# A nanobody against ribosome-binding factor A

The target was ribosome-binding factor A, possibly a single domain of it, from an unclassified Candidatus Omnitrophota bacterium: MSQRSEQVAEELRKIISVILLEDINDPRKGFITITRIALTSDLRFARIFYSVLGDDATKENTRAVLEENAGYIRKLAAEQINMKYAIELKFELDKSIEHSFHIDEVLKKLKKNETVDES

The starting binder was this nanobody: QVQLQESGGGLVQAGGSLRLSCAASRSNLRILIVNWYRQPPGMQRELVATINSKGGTGYADSVKGRFTISRDRARNTVYLQMNSLKPEDTGVYYCNALAFDEDEGEYNFYWGQGTQVTVSS

Backbone model:
Amino acid sequence: MSQRSEQVAEELRKIISVILLEDINDPRKGFITITRIALTSDLRFARIFYSVLGDDATKENTRAVLEENAGYIRKLAAEQINMKYAIELKFELDKSIEHSFHIDEVLKKLKKNETVDES
Amino acid sequence: QVQLQESGGGLVQAGGSLRLSCAASRSNLRILIVNWYRQPPGMQRELVATINSKGGTGYADSVKGRFTISRDRARNTVYLQMNSLKPEDTGVYYCNALAFDEDEGEYNFYWGQGTQVTVSS
């Protein structure tokens, strides 16, 4: 990912996390964490990786809520990201423990208290 | 500069209890979500508990029924009460918060430095 796409991906992660908390009120959504975003270099498509606490039934309910609200989330995100177009979003359950390394990258920056990208 | 400070870790025997604290260093951070992660020795970090501004709480299956997350809004502090501790709960515990910075007018993720929890048999 380019530096620009990494910056946009981090901003998108913040925006979507707030949207999921504040604007999606379906009780089936569960406790969703956005673990990382893979954004294309042209900034048009984002794979949004998430984890959710709970059993398989909870995970399926969360998946359904995200799919049912994907267009709404895309619209709200587009209003906040300040780009000419809405980025296409695809929500994917994060099945790899190693893809959680974005969180570990944040901790490598603890001594500087910087905003950490997901690289 | 540390924006979140964990405390309350230490050495405890199996079956014991600890209470971890995650305190915001600035009063102008409006906390929306706090997550507790733990990193066991030689393993990847895992989410163990979460609490949000609407009062919702969630727990990983491995800690459900033993850990309780709570919030003191007056002190801008989140607690993780850990009961019935097991050796497999050993690791560094980190708090992570999504918060609105009222001075900058923006949301950010913040991390604490971590606190060591060691559970001996």
């Amino acid at each position: 990912m380019s530096q620009r796409s990494e910056q946009v991906a981090e901003e998108l992660r913040k925006i979507i996390s707030v949207i999921l908390l504040e604007d999606i009120n379906d009780p089936r959504k569960g406790f969703i964490t956005i673990t990382r975003i893979a954004l294309t270099s042209d900034l048009r498509f984002a794979r949004i990786f998430y984890s959710v606490l709970g059993d398989d039934a909870t995970k399926e309910n969360t998946r359904a809520v995200l799919e049912e609200n994907a267009g709404y989330i895309r619209k709200l995100a587009a209003e906040q990201i300040n780009m000419k177009y809405a980025i296409e979003l695809k929500f994917e359950l994060d099945k790899s423990i190693e893809h959680s390394f974005h969180i570990d990258e944040v901790l490598k920056k603890l001594k500087k208290n910087e905003t950490v990208d997901e690289s | 500069q540390v924006q979140l400070q964990e405390s309350g870790g230490g050495l405890v025997q199996a079956g014991g209890s600890l209470r971890l604290s995650c305190a915001a260093s600035r009063s102008n951070l409006r906390i929306l979500i706090v997550n507790w992660y733990r990193q066991p020795p030689g393993m990847q970090r895992e989410l163990v508990a979460t609490i949000n501004s609407k009062g919702g709480t969630g727990y990983a299956d491995s800690v459900k029924g033993r850990f309780t997350i709570s919030r003191d809004r007056a002190r801008n502090t989140v607690y993780l009460q850990m009961n019935s501790l097991k050796p497999e709960d050993t690791g560094v515990y980190y708090c992570n918060a999504l918060a609105f910075d009222e001075d900058e007018g923006e949301y950010n993720f913040y991390w604490g430095q971590g606190t060591q929890v060691t559970v001996s048999s």

Residues are numbered sequentially along each chain, without an antibody scheme. Every structure and outcome here is a computed prediction, with no affinity measurement behind it.

The starting site ran along a target helix bearing Arg13, Lys14, Ser17, Val18 and Leu21. The binder's CDR3 covered it from Arg13 to Val18, and CDR1 met Leu21. CDR2 also reached Leu21, along with the target's loop residues Asn25 and Phe31, while the framework touched the target's Leu53, Ile97 and Glu98.

Each trial was made on the best design so far, called the reference, and compared with it.

## The helix face and the Phe31 loop

Trial 1 was Tyr107→Gly, in CDR3, where the tyrosine rested against the target's Val18. The variant ranked far worse, and no reliable complex emerged. Glycine has no side chain to cover the valine and makes a loop more flexible, and either effect could have been responsible.

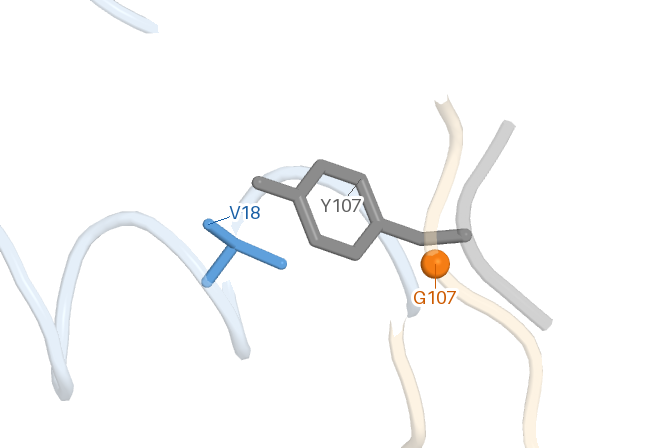
Tyr107→Gly beside the target's Val18, with the old side chain gray, the new one orange and target residues blue. Each close-up shows one of several predicted models, with close polar atoms joined by dashes; the text goes by what most predictions agree on, which may be fewer bonds.

Trial 2, Thr50→Lys, replaced a CDR2 residue lying against the target's Phe31. It was predicted to impair binding severely. The nanobody could not be placed with confidence, probably because a long, charged side chain fitted poorly in a close contact with an aromatic ring.

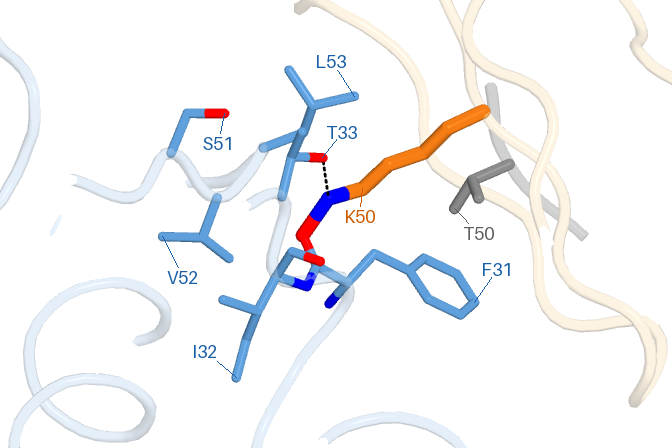
Thr50→Lys near the target's Phe31, Thr33 and Leu53.

Trial 3 combined Thr57→Phe + Phe109→Tyr. Thr57, in CDR2, only grazed the target's Phe31, while Phe109, in CDR3, lay against its Arg13 and Lys14. The pair ranked worse. Phe57 remained peripheral, and Tyr109 kept the old contacts and added a hydrogen bond to the target's Ser17. However, the pose shifted: the binder's Lys54 gained contact with Glu22 but lost its bond to Asn25, and its Gln44 left Ile97. The new bond apparently did not make up for the rearrangement.

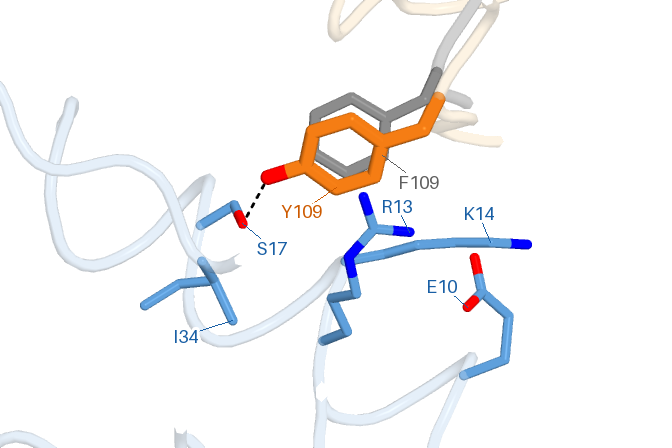
Phe109→Tyr among the target's Arg13, Lys14 and Ser17.

In trial 4, Leu32→Trp + Thr50→Ile, the CDR1 leucine had been touching the target's Leu21, and the threonine its Phe31. Binding was predicted to be much weaker, with no dependable pose. Both replacements were bulkier, so crowding was plausible, but it could not be assigned to either one.

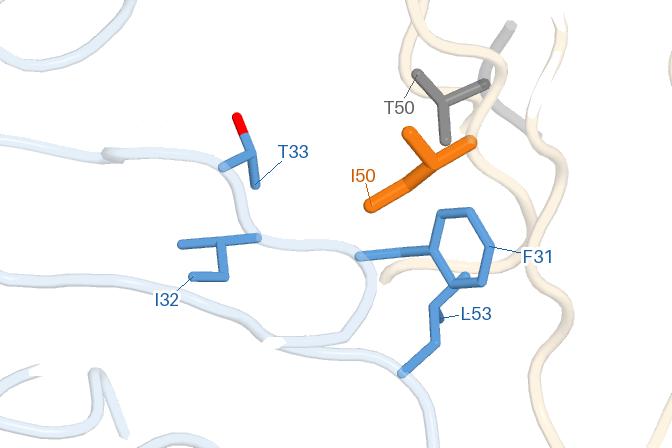
Thr50→Ile beside the target's Phe31 and Leu53.

## Around Leu21

Trial 5 made two CDR1 changes, Ile33→Asn + Val34→Met. Ile33 contacted the target's Leu21, whereas Val34 had no consistent target contact. This design ranked better and became the reference. Asn33 still met Leu21 and Met34 stayed out of the interface, while the binder's Asn52 lost its packing against Leu21 and Lys54 its bond to that residue's backbone. The contacts did not explain the gain, though methionine may have altered how the loop was supported from within.

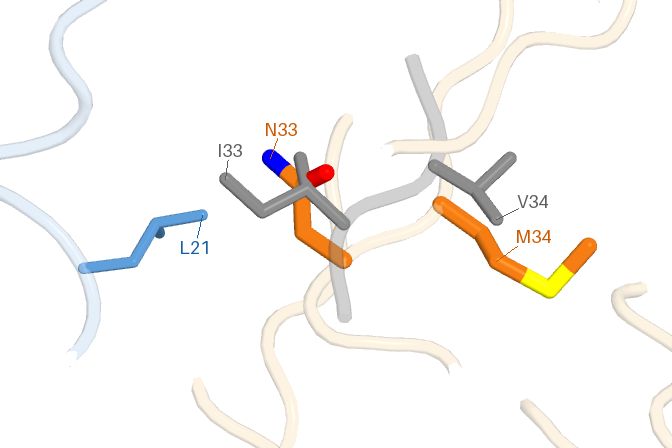
Ile33→Asn + Val34→Met, with the target's Leu21.

Trial 6 was Asn52→Glu + Leu98→Val. Asn52, in CDR2, brushed the target's Phe31, and Leu98, in CDR3, sat against its Ser17 and Val18. The combination ranked far worse and gave no trustworthy complex. Valine may have been too short to reach the helix, or glutamate's charge unwelcome near a hydrophobic patch.

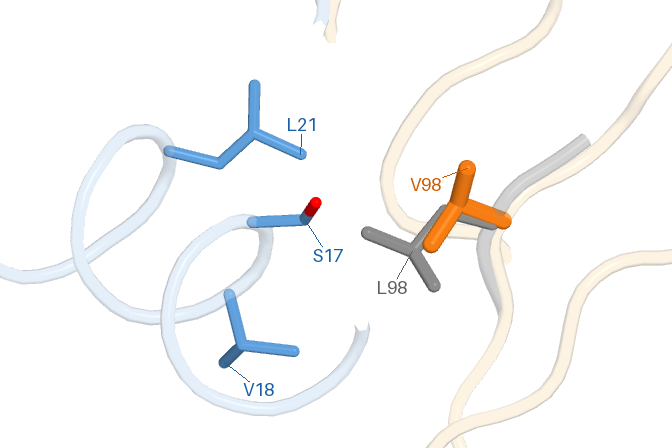
Leu98→Val, overlaid on the reference pose, with the target's Ser17, Val18 and Leu21.

Trial 7 changed that leucine alone, Leu98→Gln, at the same contact with the target's Ser17 and Val18. The prediction was for far weaker binding, and the pose became uncertain. Glutamine is roughly as large as leucine but polar, which suggested that this spot needed a nonpolar surface as well as the right size.

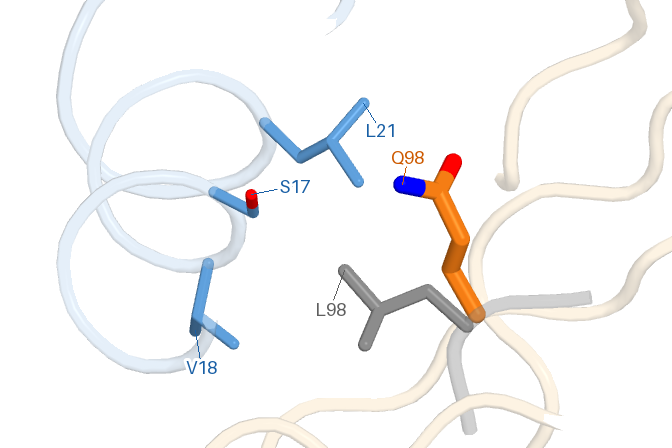
Leu98→Gln, overlaid on the reference pose, facing the target's Ser17, Val18 and Leu21.

## CDR2 and its neighbors

Trial 8, Thr57→Ile, altered a residue at the fringe of the target's Phe31. It was predicted to improve binding and was carried forward. Ile57 made hardly any contact itself, but the binder's Lys54 now hydrogen-bonded to the backbone of the target's Leu21 and Glu22. The benefit was probably indirect: isoleucine keeps threonine's branched shape without the hydroxyl, and may have settled CDR2 in a more favorable position.

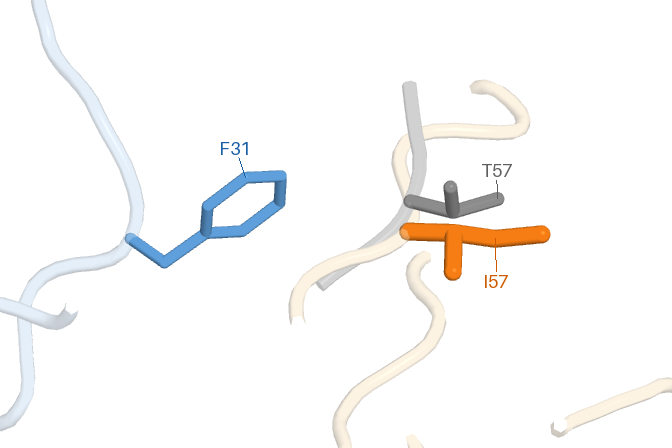
Thr57→Ile next to the target's Phe31.

Trial 9 paired Tyr59→Arg + Tyr107→Ser. Tyr59, in CDR2, skimmed the target's Leu53, and Tyr107 covered its Val18. The result ranked much worse. Arg59 stayed marginal, and Ser107 only just reached the target's Lys14 and Val18. As the pose moved, the binder's Leu32 left Leu21 and Glu22, and Lys54 lost its bond to the Glu22 backbone. Together with trial 1, this pointed to a need for a large side chain at 107, although arginine may have contributed.

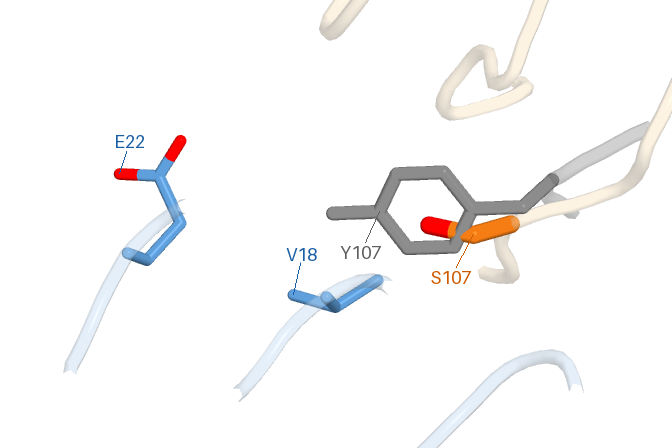
Tyr107→Ser with the target's Val18 and Glu22.

Trial 10 was Gly58→Pro, at a CDR2 position lightly touching the target's Phe31 and Leu53. Predicted binding was greatly impaired, and no convincing pose was found. Proline adds bulk, restricts the backbone and removes an amide hydrogen, any of which could have disturbed this stretch.

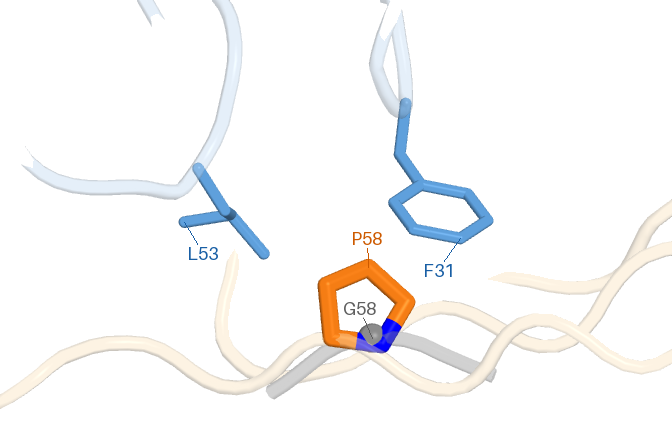
Gly58→Pro near the target's Phe31 and Leu53.

Trial 11 brought Lys54→Gly + Gly56→Tyr into CDR2. Lys54 hydrogen-bonded to the target's Asn25 and to the backbone of Leu21 and Glu22, while Gly56 had only slight contact with Phe31. The variant ranked far below the reference. Tyr56 did settle against Phe31, but Gly54 made no lasting contact. Losing the lysine's bonds was a likely cost, though the tyrosine's bulk could also have mattered.

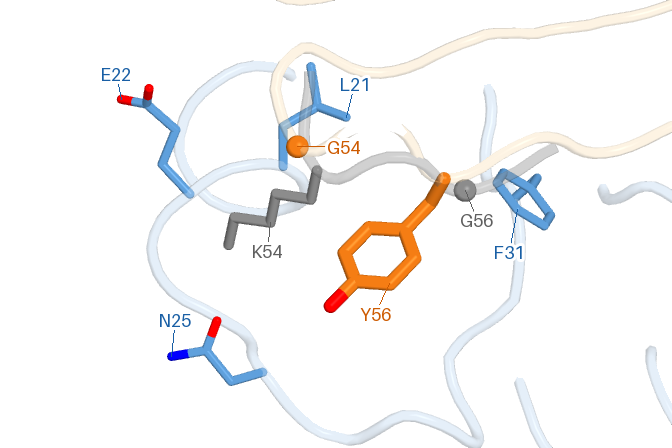
Lys54→Gly + Gly56→Tyr, with the target's Leu21, Glu22, Asn25 and Phe31.

Trial 12 was Asn33→Tyr + Thr50→Ile, replacing residues that met the target's Leu21 and Phe31, respectively. This design was predicted to bind more weakly. Ile50 kept Phe31, but Tyr33 lay against the target's strand residue Thr33 instead of Leu21. In the shifted pose, the binder's Asn52 picked up Leu21, Leu98 lost Val18, and Lys54 lost its bond to the Glu22 backbone. The added bulk may have nudged the nanobody out of register with the helix.

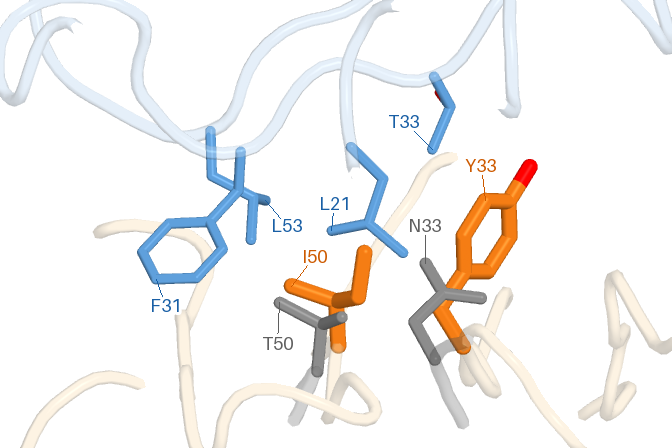
Asn33→Tyr + Thr50→Ile among the target's Leu21, Phe31, Thr33 and Leu53.

In trial 13, Asn52→Leu + Gly58→Leu, both old residues made only glancing contacts, Asn52 with the target's Leu21 and Phe31, and Gly58 with its Phe31 and Leu53. The pair ranked far worse. Both leucines engaged Phe31, and Leu58 also pressed against Leu53, but the pose shifted and the binder's Lys54 lost its bonds to Asn25 and the Leu21 backbone. The extra hydrophobic contact seemed to come at the expense of the existing fit.

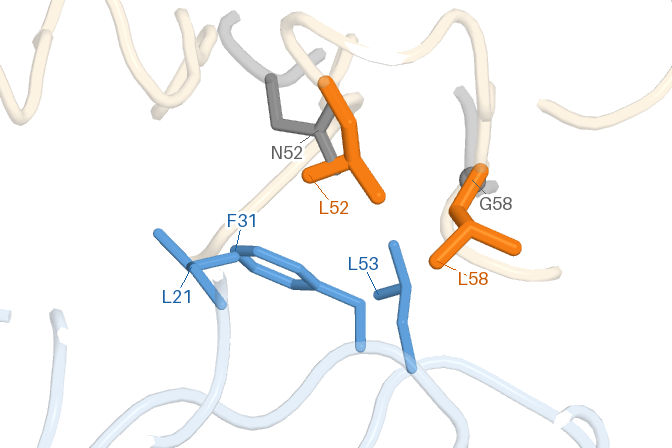
Asn52→Leu + Gly58→Leu around the target's Leu21, Phe31 and Leu53.

## CDR1 and the Val18–Glu22 surface

Trial 14 combined Leu32→Asn + Asn108→Tyr. In this reference, Leu32 spanned the target's Val18, Leu21 and Glu22, and Asn108, in CDR3, hydrogen-bonded to its Lys14. Much weaker binding was predicted, without a credible pose. One change removed a nonpolar side chain and the other a compact polar partner for the lysine, so either could have been costly.

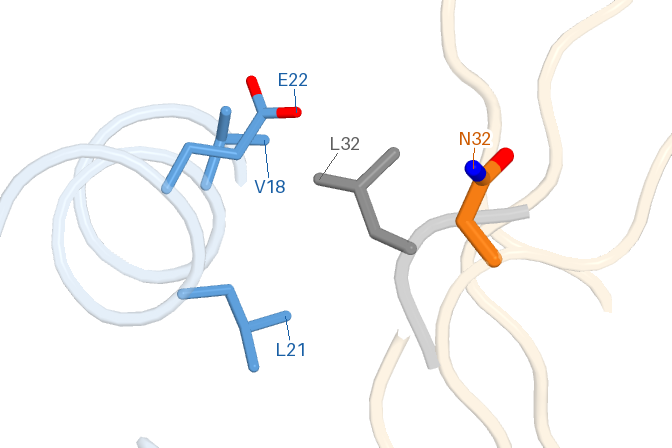
Leu32→Asn, overlaid on the reference pose, by the target's Val18, Leu21 and Glu22.

Trial 15 was Leu32→Tyr + Gly56→Ala, replacing that same leucine on the target's Val18, Leu21 and Glu22, and the glycine at the edge of its Phe31. The design ranked better and took over as the reference. Tyr32 lay across Val18 and Glu22, and Ala56 made firm contact with Phe31. The pose shifted, with the binder's Tyr107 gaining a hydrogen bond to the target's Gln80 and Lys54 losing its bond to the Leu21 backbone. Tyrosine's ring and hydroxyl plausibly suited a partly nonpolar, partly charged surface, and alanine's methyl may have filled a small gap, but neither was tested alone.

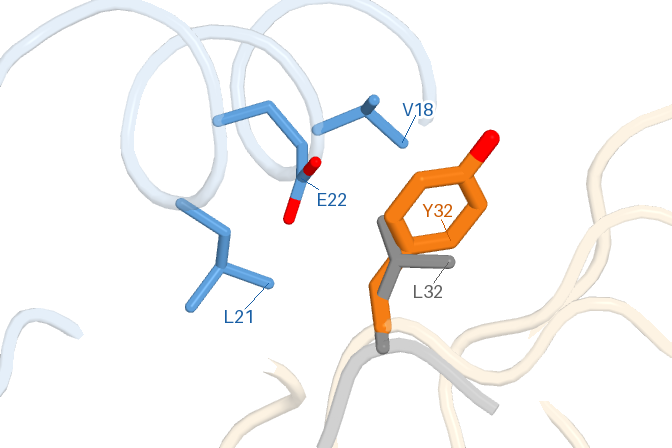
Leu32→Tyr beside the target's Val18, Leu21 and Glu22.

## CDR3 on the helix, CDR2 at Phe31

Trial 16, Gly58→Asn + Leu98→Phe, changed the glycine bordering the target's Phe31 and Leu53 and the leucine on its Ser17 and Val18. It was predicted to impair binding heavily, and the complex could not be modelled reliably. Phenylalanine preserved the nonpolar character at 98, but its ring may have been too large, or position 58 may have lacked room for asparagine.

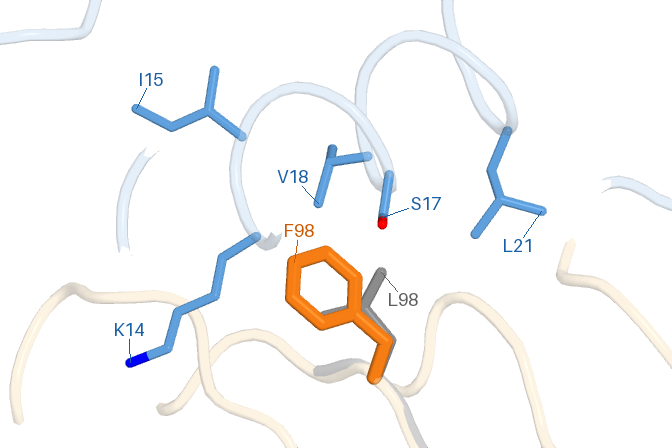
Leu98→Phe, overlaid on the reference pose, near the target's Lys14, Ser17, Val18 and Leu21.

Trial 17 was Ile57→Phe + Phe109→His. Ile57 scarcely touched the target's Phe31, while Phe109 rested on its Arg13 and Lys14. The variant ranked far worse, with no well-defined pose. Histidine is smaller and more polar, and may have covered the stems of those basic residues less well. Yet both trials that changed position 109 also introduced Phe57, so the effects remained entangled.

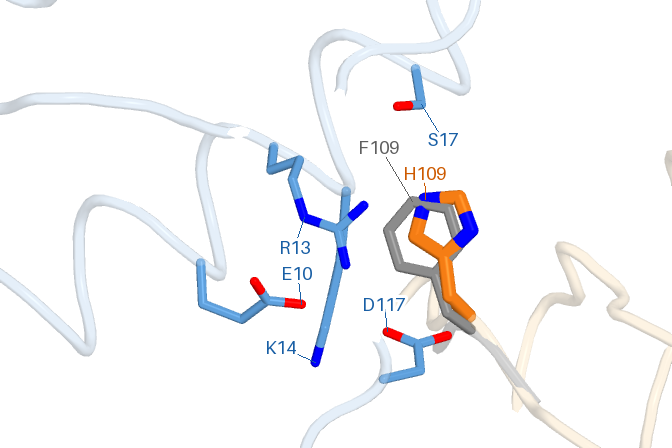
Phe109→His, overlaid on the reference pose, with the target's Glu10, Arg13, Lys14 and Ser17.

Trial 18 introduced Thr50→Trp + Gly58→Tyr, where the threonine contacted the target's Phe31 and the glycine just reached its Phe31 and Leu53. The design was predicted to bind far more weakly and could not be positioned reliably. Large rings in place of small residues probably overfilled this part of the interface.

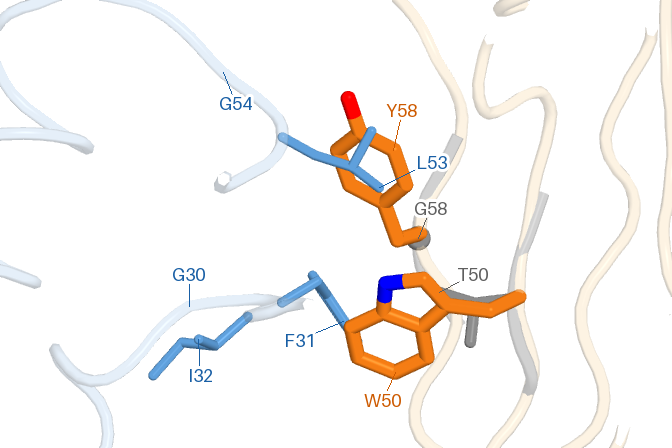
Thr50→Trp + Gly58→Tyr, overlaid on the reference pose, around the target's Phe31 and Leu53.

Trial 19 was Thr50→Val + Leu98→Ser, at the contacts with the target's Phe31 and with its Ser17 and Val18. It ranked much worse, and the pose was again uncertain. Valine nearly matches threonine in shape, so the small, polar serine was the likelier cause, in line with trial 7. A role for threonine's hydroxyl could not be excluded.

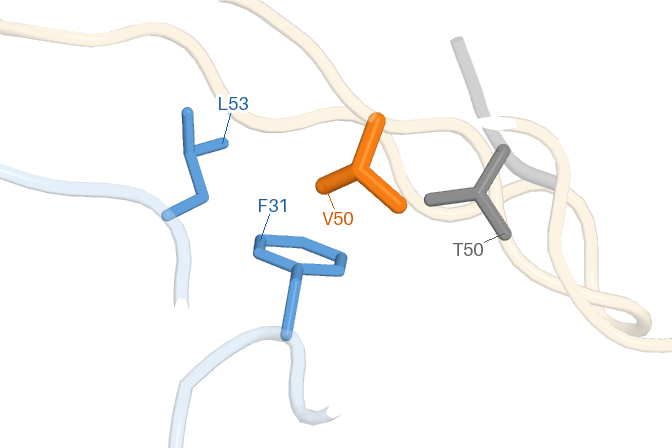
Thr50→Val beside the target's Phe31 and Leu53.

## The whole interface

The best design came from trial 15 and carried Leu32→Tyr + Ile33→Asn + Val34→Met + Gly56→Ala + Thr57→Ile. It ranked far better than the start, and its interface was predicted with confidence.

Its sequence was: QVQLQESGGGLVQAGGSLRLSCAASRSNLRIYNMNWYRQPPGMQRELVATINSKGAIGYADSVKGRFTISRDRARNTVYLQMNSLKPEDTGVYYCNALAFDEDEGEYNFYWGQGTQVTVSS

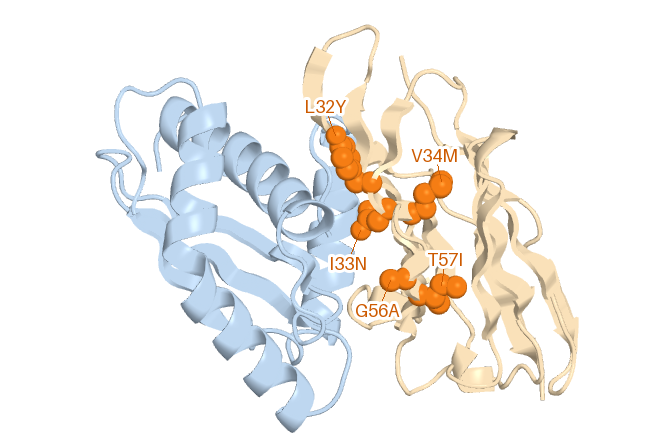
The final complex, with the target pale blue, the binder pale orange and side chains that differ from the start as orange spheres.

Along the target's helix, the predictions favored keeping CDR3 intact: a medium-sized, nonpolar Leu98 on Ser17 and Val18, and a large Tyr107 on Lys14 and Val18, with its bond to Gln80. Beside them, polar Asn108 bonded to Lys14 and aromatic Phe109 covered Arg13 and Lys14, though neither was tested alone. In CDR1, the favored design put Tyr32 over the target's Val18 and Glu22 and a compact Asn33 against its Leu21. In CDR2, Ser53 and Lys54 supplied hydrogen bonds to the target's Glu22 and Asn25, respectively.

Around the target's Phe31, the predictions favored small binder residues, Thr50, Ala56 and Gly58, with branched Ile57 at the margin and framework Leu47 against the target's Leu53. They argued against shrinking position 107, making 98 polar, putting lysine at 50 or proline at 58, and, less directly, removing Lys54 or crowding Phe31 with large side chains. Several variants that added contacts ranked worse, so the predictions favored modest additions that left the nanobody's hold on the helix and Asn25 in place.